Substitutions in a nanobody against a bacterial peptidase M15A domain protein

The target is a bacterial protein containing a peptidase M15A C-terminal domain, and the binder is a nanobody of 125 residues. All structures and binding effects described here are computed, and none is measured.

Target sequence: MPKRRITEHFTMDELVFSQTALRLGIDNTPTAETQRNLVLLARFLEDVRALLGDSPLVISSGYRSPALNQRIGGSLNSAHMSGLAADFTVPAAGTVLQVCRVIERSGLGFEQLIHEFGGWVHLAIPPAGRAASRRVNSIFAGTGYMAGIRPKPTPIE

Starting nanobody: QVQLQESGGGLVQPGGSLRLSCAASGFTVDDYHLGWFRQAPGKEREFVAASLAGLPLKNYADSVKGRFTISTDNAKNTVYLQMNSLNSGDTAVYYCAAVKYPRGPLTRPEEYDYWGQGTQVTVSS

Structure prediction before any mutation:
Amino acid sequence: MPKRRITEHFTMDELVFSQTALRLGIDNTPTAETQRNLVLLARFLEDVRALLGDSPLVISSGYRSPALNQRIGGSLNSAHMSGLAADFTVPAAGTVLQVCRVIERSGLGFEQLIHEFGGWVHLAIPPAGRAASRRVNSIFAGTGYMAGIRPKPTPIE
Amino acid sequence: QVQLQESGGGLVQPGGSLRLSCAASGFTVDDYHLGWFRQAPGKEREFVAASLAGLPLKNYADSVKGRFTISTDNAKNTVYLQMNSLNSGDTAVYYCAAVKYPRGPLTRPEEYDYWGQGTQVTVSS
């Protein structure tokens, strides 16, 4: 199938694809409004990519339908359900921790930035017309959400 | 007062090497994203290289990848551009630049708050 590009480096397919949804037969088709949000998200991710030296973003999660979000245990207020968040890594630029810190130290207008489990960056944008809150957190197994970008805790033996 | 001062430009033969220096005062180079730009006569100022604060990542224009290296010396508060395998297309005035909180891509001159006065590099046989 031809891939539908919505910006220079991002396609709608990569922002909505879910192996879990496919395996479980869950419809992960965004509404027209959510697709408009995904266009805004893709444009923002272009700015993130450019900030990080044009390093490719490896997207692991973008849009999640309410059904998919529920099945994976996602938050009831997840920005992924509105097409306003993405989870990604940028291996060519640095570790997840380093990438989070550079995004935090930027002037980019994100709504939320989370260092999740040492495994990926969660980045959300505000809805169109709203000012960005620039909330910054970290979460690891057993910690709950903590303020700021923090390194993954060392396991205790 | 923030200042950037380039040095190390000059005349060099094709295939030669040159190292540019950019001394900073009024801020610490490891707290800032640092860039090198160049401008040939009659052309727009173009991106050459950037060093992102807090990352090992160095970003280079395609035309200089593998030939140029950006680096810093925190003890001397100086950023460098090592230029190898120079050709006539590298002839330009080279500028260093700095920004603490960029709002967009570091390849755009508009993202940088502070600029040096430039140093001339001329590659001729």

The site includes two helix ends with their adjoining loops, around target Leu51 and Val102. From the binder's CDR2, Leu52 rests on target Leu52, Leu55 on Gln98 and Val102, Leu57 on Leu52 and Ala93, and Asn59 on Gly53. From CDR3, Tyr101 lies against target Arg105, Pro102 against Leu51, Arg103 against Gly107 and Pro105 against Ala50. Numbering runs sequentially along each chain, without an antibody scheme, and every substitution is in the binder.

The first step is P105I, replacing the proline that rests on target Ala50. According to the prediction, it makes the binder worse at holding the target. No reliable pose emerges, perhaps because a bulky, branched side chain suits this part of CDR3 poorly.

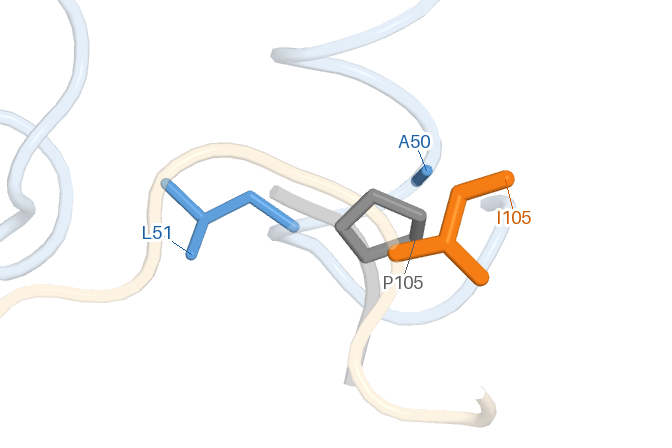
P105I beside target Ala50 and Leu51, with the old side chain gray, the new one orange and target residues blue. These views use one predicted model apiece and draw its polar contacts as dashes; the description keeps to bonds found in a majority of the models.

G54D adds an acid where a CDR2 glycine grazes target Gln98. Against the best design so far, still the starting one, the variant shows a predicted loss in affinity. Its placement is uncertain, and the loop may need glycine's flexibility.

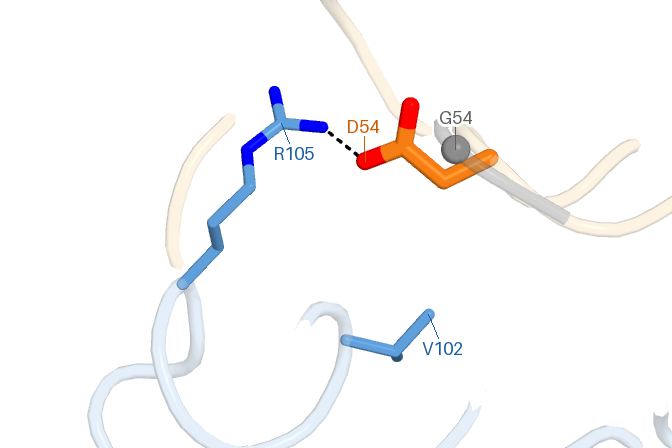
G54D with target Val102 and Arg105.

K100D reverses the charge of a CDR3 lysine that only brushes target Arg105. Predicted binding rises, making this the best design so far. Asp100 makes equally little contact, so the benefit may come from removing a positive charge near the arginine.

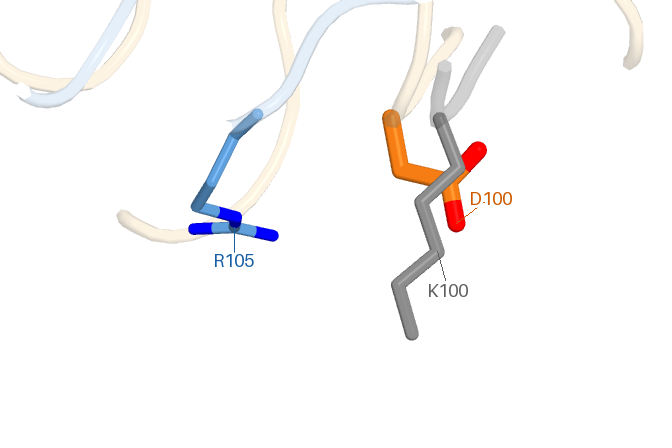
K100D with target Arg105.

D100S/P102S/G104P alters that aspartate, a glycine grazing target Leu51, and Pro102, which sits on Leu51 and forms a backbone-to-backbone hydrogen bond with target Gly107. Modelled engagement is greatly reduced, with no dependable pose. Moving a proline could reshape CDR3, though the three effects cannot be separated.

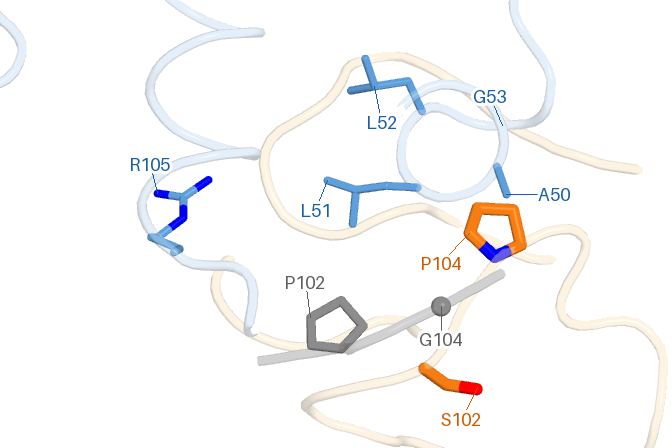
P102S and G104P with target Ala50, Leu51, Leu52, Gly53 and Arg105.

In L55I/L57I/R103L, the outgoing Leu55 now touches target Ala93, Gln98, Val99 and Val102, while Leu57 touches Ala93 and Arg103 touches Gly107. This binder is a much weaker predicted hit than the best design so far. It has no convincing placement, and the fault could lie with either reshaped side chain in CDR2 or with the lost arginine.

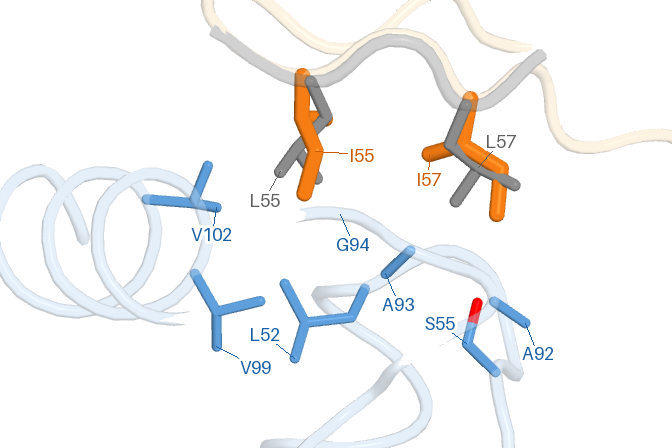
L55I and L57I with target Leu52, Ser55, Ala92, Ala93, Gly94, Val99 and Val102.

L57P/N59E/G104E replaces the residues next to target Ala93, Gly53 and, more loosely, Leu51. The prediction makes this binder far worse at holding the target and leaves its position unresolved. Proline may distort CDR2, and the added acids could be unwelcome near target Asp54.

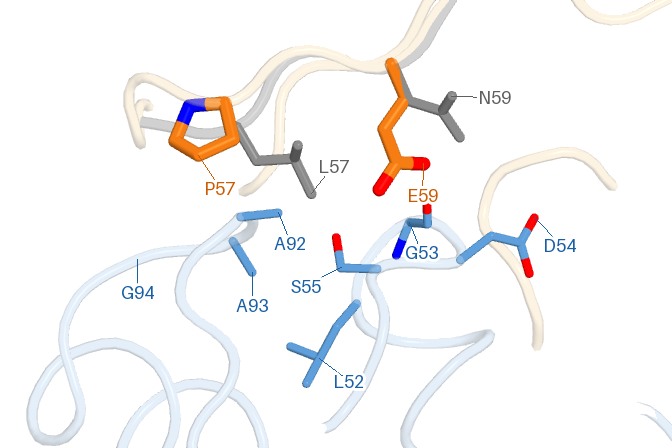
L57P and N59E, laid onto the earlier design's pose, with target Leu52, Gly53, Asp54, Ser55, Ala92, Ala93 and Gly94.

G54N/N59D/Y101F changes the glycine near target Gln98, the asparagine on Gly53 and the tyrosine on Arg105. The variant shows a large computed loss in affinity and no trustworthy pose. Losing Gly54 is a suspect, given G54D, but the new acid or missing hydroxyl could also matter.

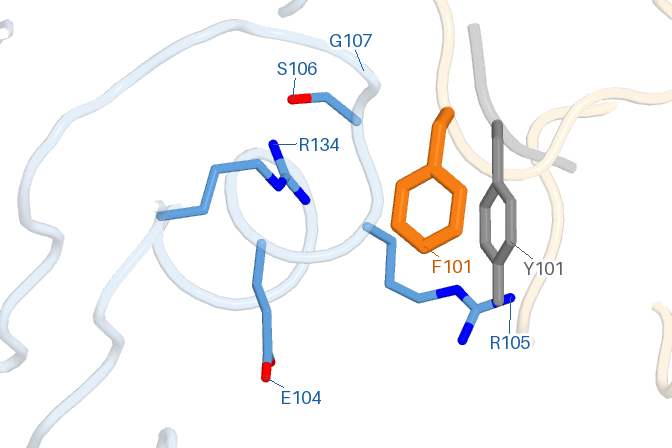
Y101F with target Glu104, Arg105, Ser106, Gly107 and Arg134.

Y101D changes only the tyrosine lying against target Arg105. Predicted binding drops sharply, and the complex cannot be modelled with confidence. An opposite charge apparently cannot replace the broad surface that the ring offers the arginine.

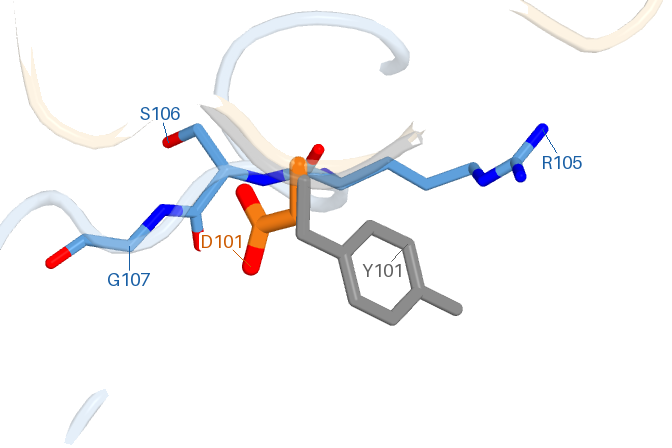
Y101D, laid onto the earlier design's pose, with target Arg105, Ser106 and Gly107.

Y101S puts a small, neutral residue in place of the same ring on target Arg105. Modelled engagement is reduced relative to the best design so far, again without a settled pose. Serine keeps a hydroxyl but probably offers too little bulk.

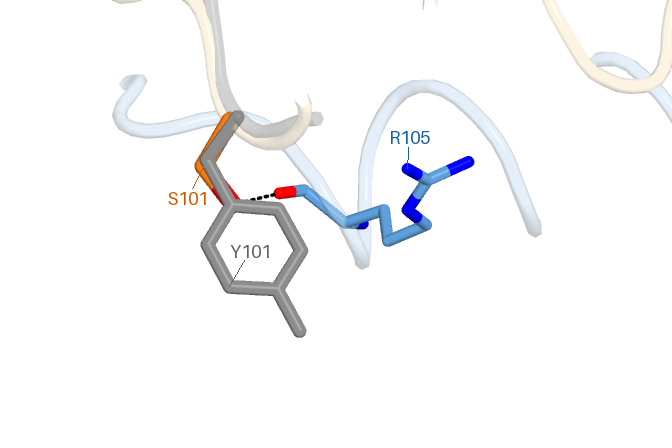
Y101S with target Arg105.

A53P replaces a CDR2 alanine that lightly touches target Val102. The resulting binder is predicted to be a far weaker hit, and its placement is unclear. So slight a contact explains little, but proline's restricted backbone may upset the loop.

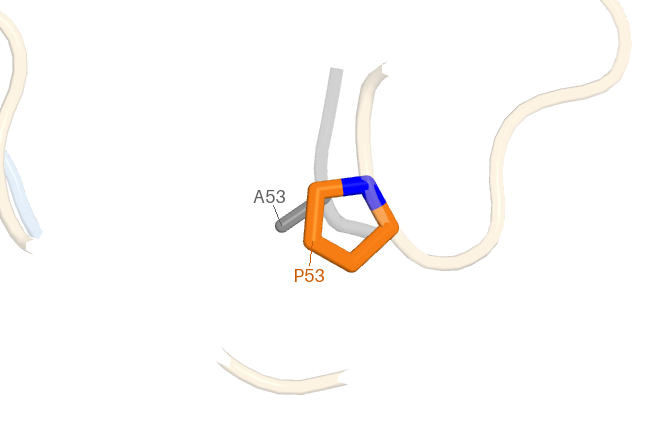
A53P laid onto the earlier design's pose, with no target residue close enough to be drawn.

L55I/D100R/R103G changes the leucine on the target's Ala93, Gln98, Val99 and Val102 patch, the aspartate near Arg105 and the arginine on Gly107. According to the prediction, the binder holds the target far less well, with no reliable pose. Restoring a positive charge near target Arg105 may hurt, although L55I and the loss of Arg103 also featured in an earlier large drop.

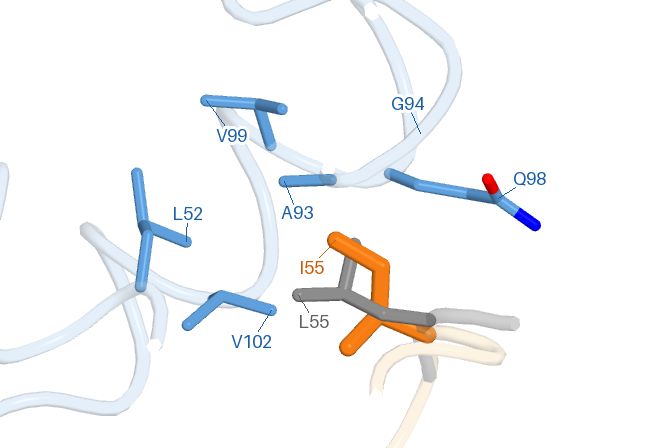
L55I with target Leu52, Ala93, Gly94, Gln98, Val99 and Val102.

L57R, made on the K100D design, replaces the leucine resting on target Ala93. The variant shows a predicted gain in affinity and becomes the best design so far. Arg57 keeps the Ala93 contact and hydrogen bonds to target Ser55 and the backbone of Gly53. Its long stem seems to do leucine's job while its tip reaches polar groups that leucine cannot use.

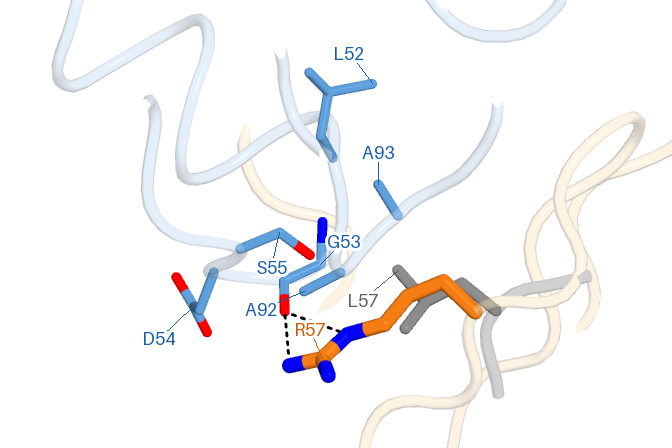
L57R with target Leu52, Gly53, Asp54, Ser55, Ala92 and Ala93.

Y101I removes a tyrosine that, in this design, lies against target Arg105, Ser106 and Gly107 and hydrogen bonds to Arg134 and the Ser106 backbone. Computed binding drops steeply. Ile101 retains only the contact with Ser106, so in this setting it seems unable to make up for the lost packing and hydrogen bonds.

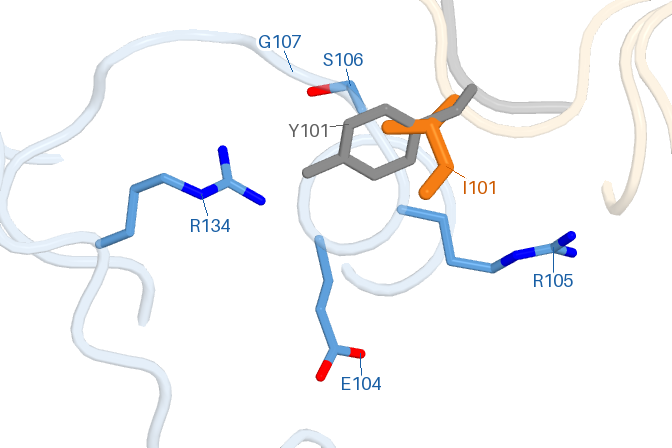
Y101I with target Glu104, Arg105, Ser106, Gly107 and Arg134.

D100W/P105G/P109L replaces the aspartate brushing target Arg105, the proline on Ala50 and a proline with no lasting target contact. Predicted engagement improves, and all three substitutions pass into the best design so far. Trp100 lies against Arg105 and hydrogen bonds to it through its own backbone, Gly105 just grazes Ala50 and Leu51, and Leu109 makes no steady contact. An aromatic ring is a natural partner for arginine, but the gain belongs to the set as a whole.

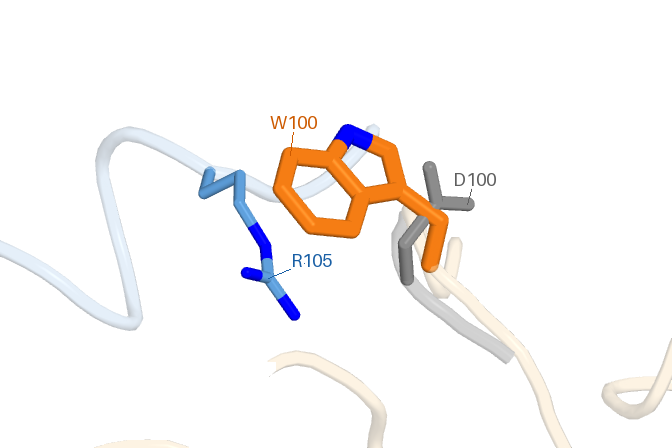
D100W with target Arg105.

L55V/Y101I/E111Q shortens the leucine on target Ala93, Gln98, Val99 and Val102, replaces the tyrosine along Arg105 to Gly107, and neutralizes a glutamate with no stable target contact. This binder is a stronger predicted hit than the best design so far and takes its place. Val55 gives up only Val99, Ile101 touches both Arg105 and Ser106, and Gln111 still makes no steady contact. At target Gly53, binder Leu52 gains packing and Asn59 gains a hydrogen bond to the backbone. Y101I was costly alone, so its new context probably matters: Trp100 may now share the work at Arg105, or CDR2 may sit better. No variant separates these possibilities.

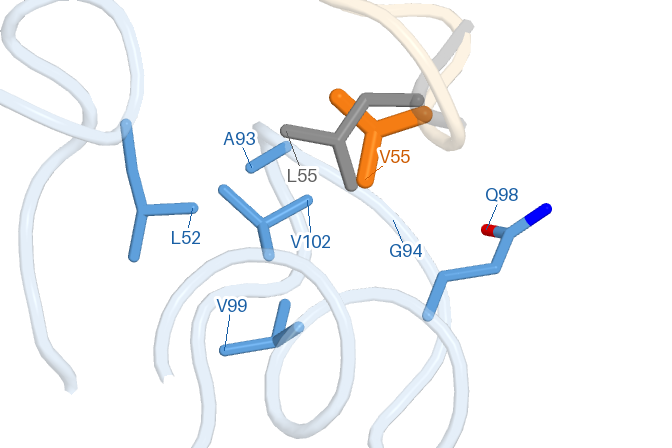
L55V with target Leu52, Ala93, Gly94, Gln98, Val99 and Val102.

That design is the best overall. It carries L55V/L57R/K100W/Y101I/P105G/P109L/E111Q relative to the start, is predicted to bind far better, and has a confidently modelled interface.

Final nanobody: QVQLQESGGGLVQPGGSLRLSCAASGFTVDDYHLGWFRQAPGKEREFVAASLAGVPRKNYADSVKGRFTISTDNAKNTVYLQMNSLNSGDTAVYYCAAVWIPRGGLTRLEQYDYWGQGTQVTVSS

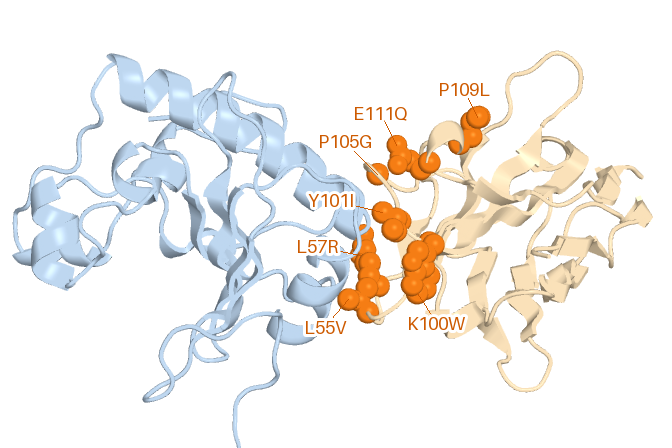
The whole final complex, with the target pale blue, the binder pale orange and side chains that differ from the start as orange spheres.

For this target, the predictions favor a CDR2 that combines nonpolar packing with hydrogen bonds. Binder Leu52 covers target Leu52 and Gly53, Val55 meets Ala93, Gln98 and Val102, and Pro56 meets Ala93 and Gly94. Position 57 benefits from arginine's long, hydrogen-donating side chain, which reaches target Gly53 and Ser55, while Asn59 bonds to Gly53 and Asp54.

In CDR3, the predictions favor bulky, uncharged side chains against target Arg105: tryptophan at 100, and at 101 either tyrosine or, in the final combination, isoleucine. The backbones of binder Trp100 and Asp31 in CDR1 also bond to that arginine. Pro102 is worth keeping for its fit on target Leu51 and its backbone bond to Gly107.

The predictions argue against a positive charge at binder position 100, small polar residues at 101, proline at 53, aspartate at 54 and isoleucine at 105. Acids at 59 and replacements of Gly104 warrant caution, though they appear only in combinations.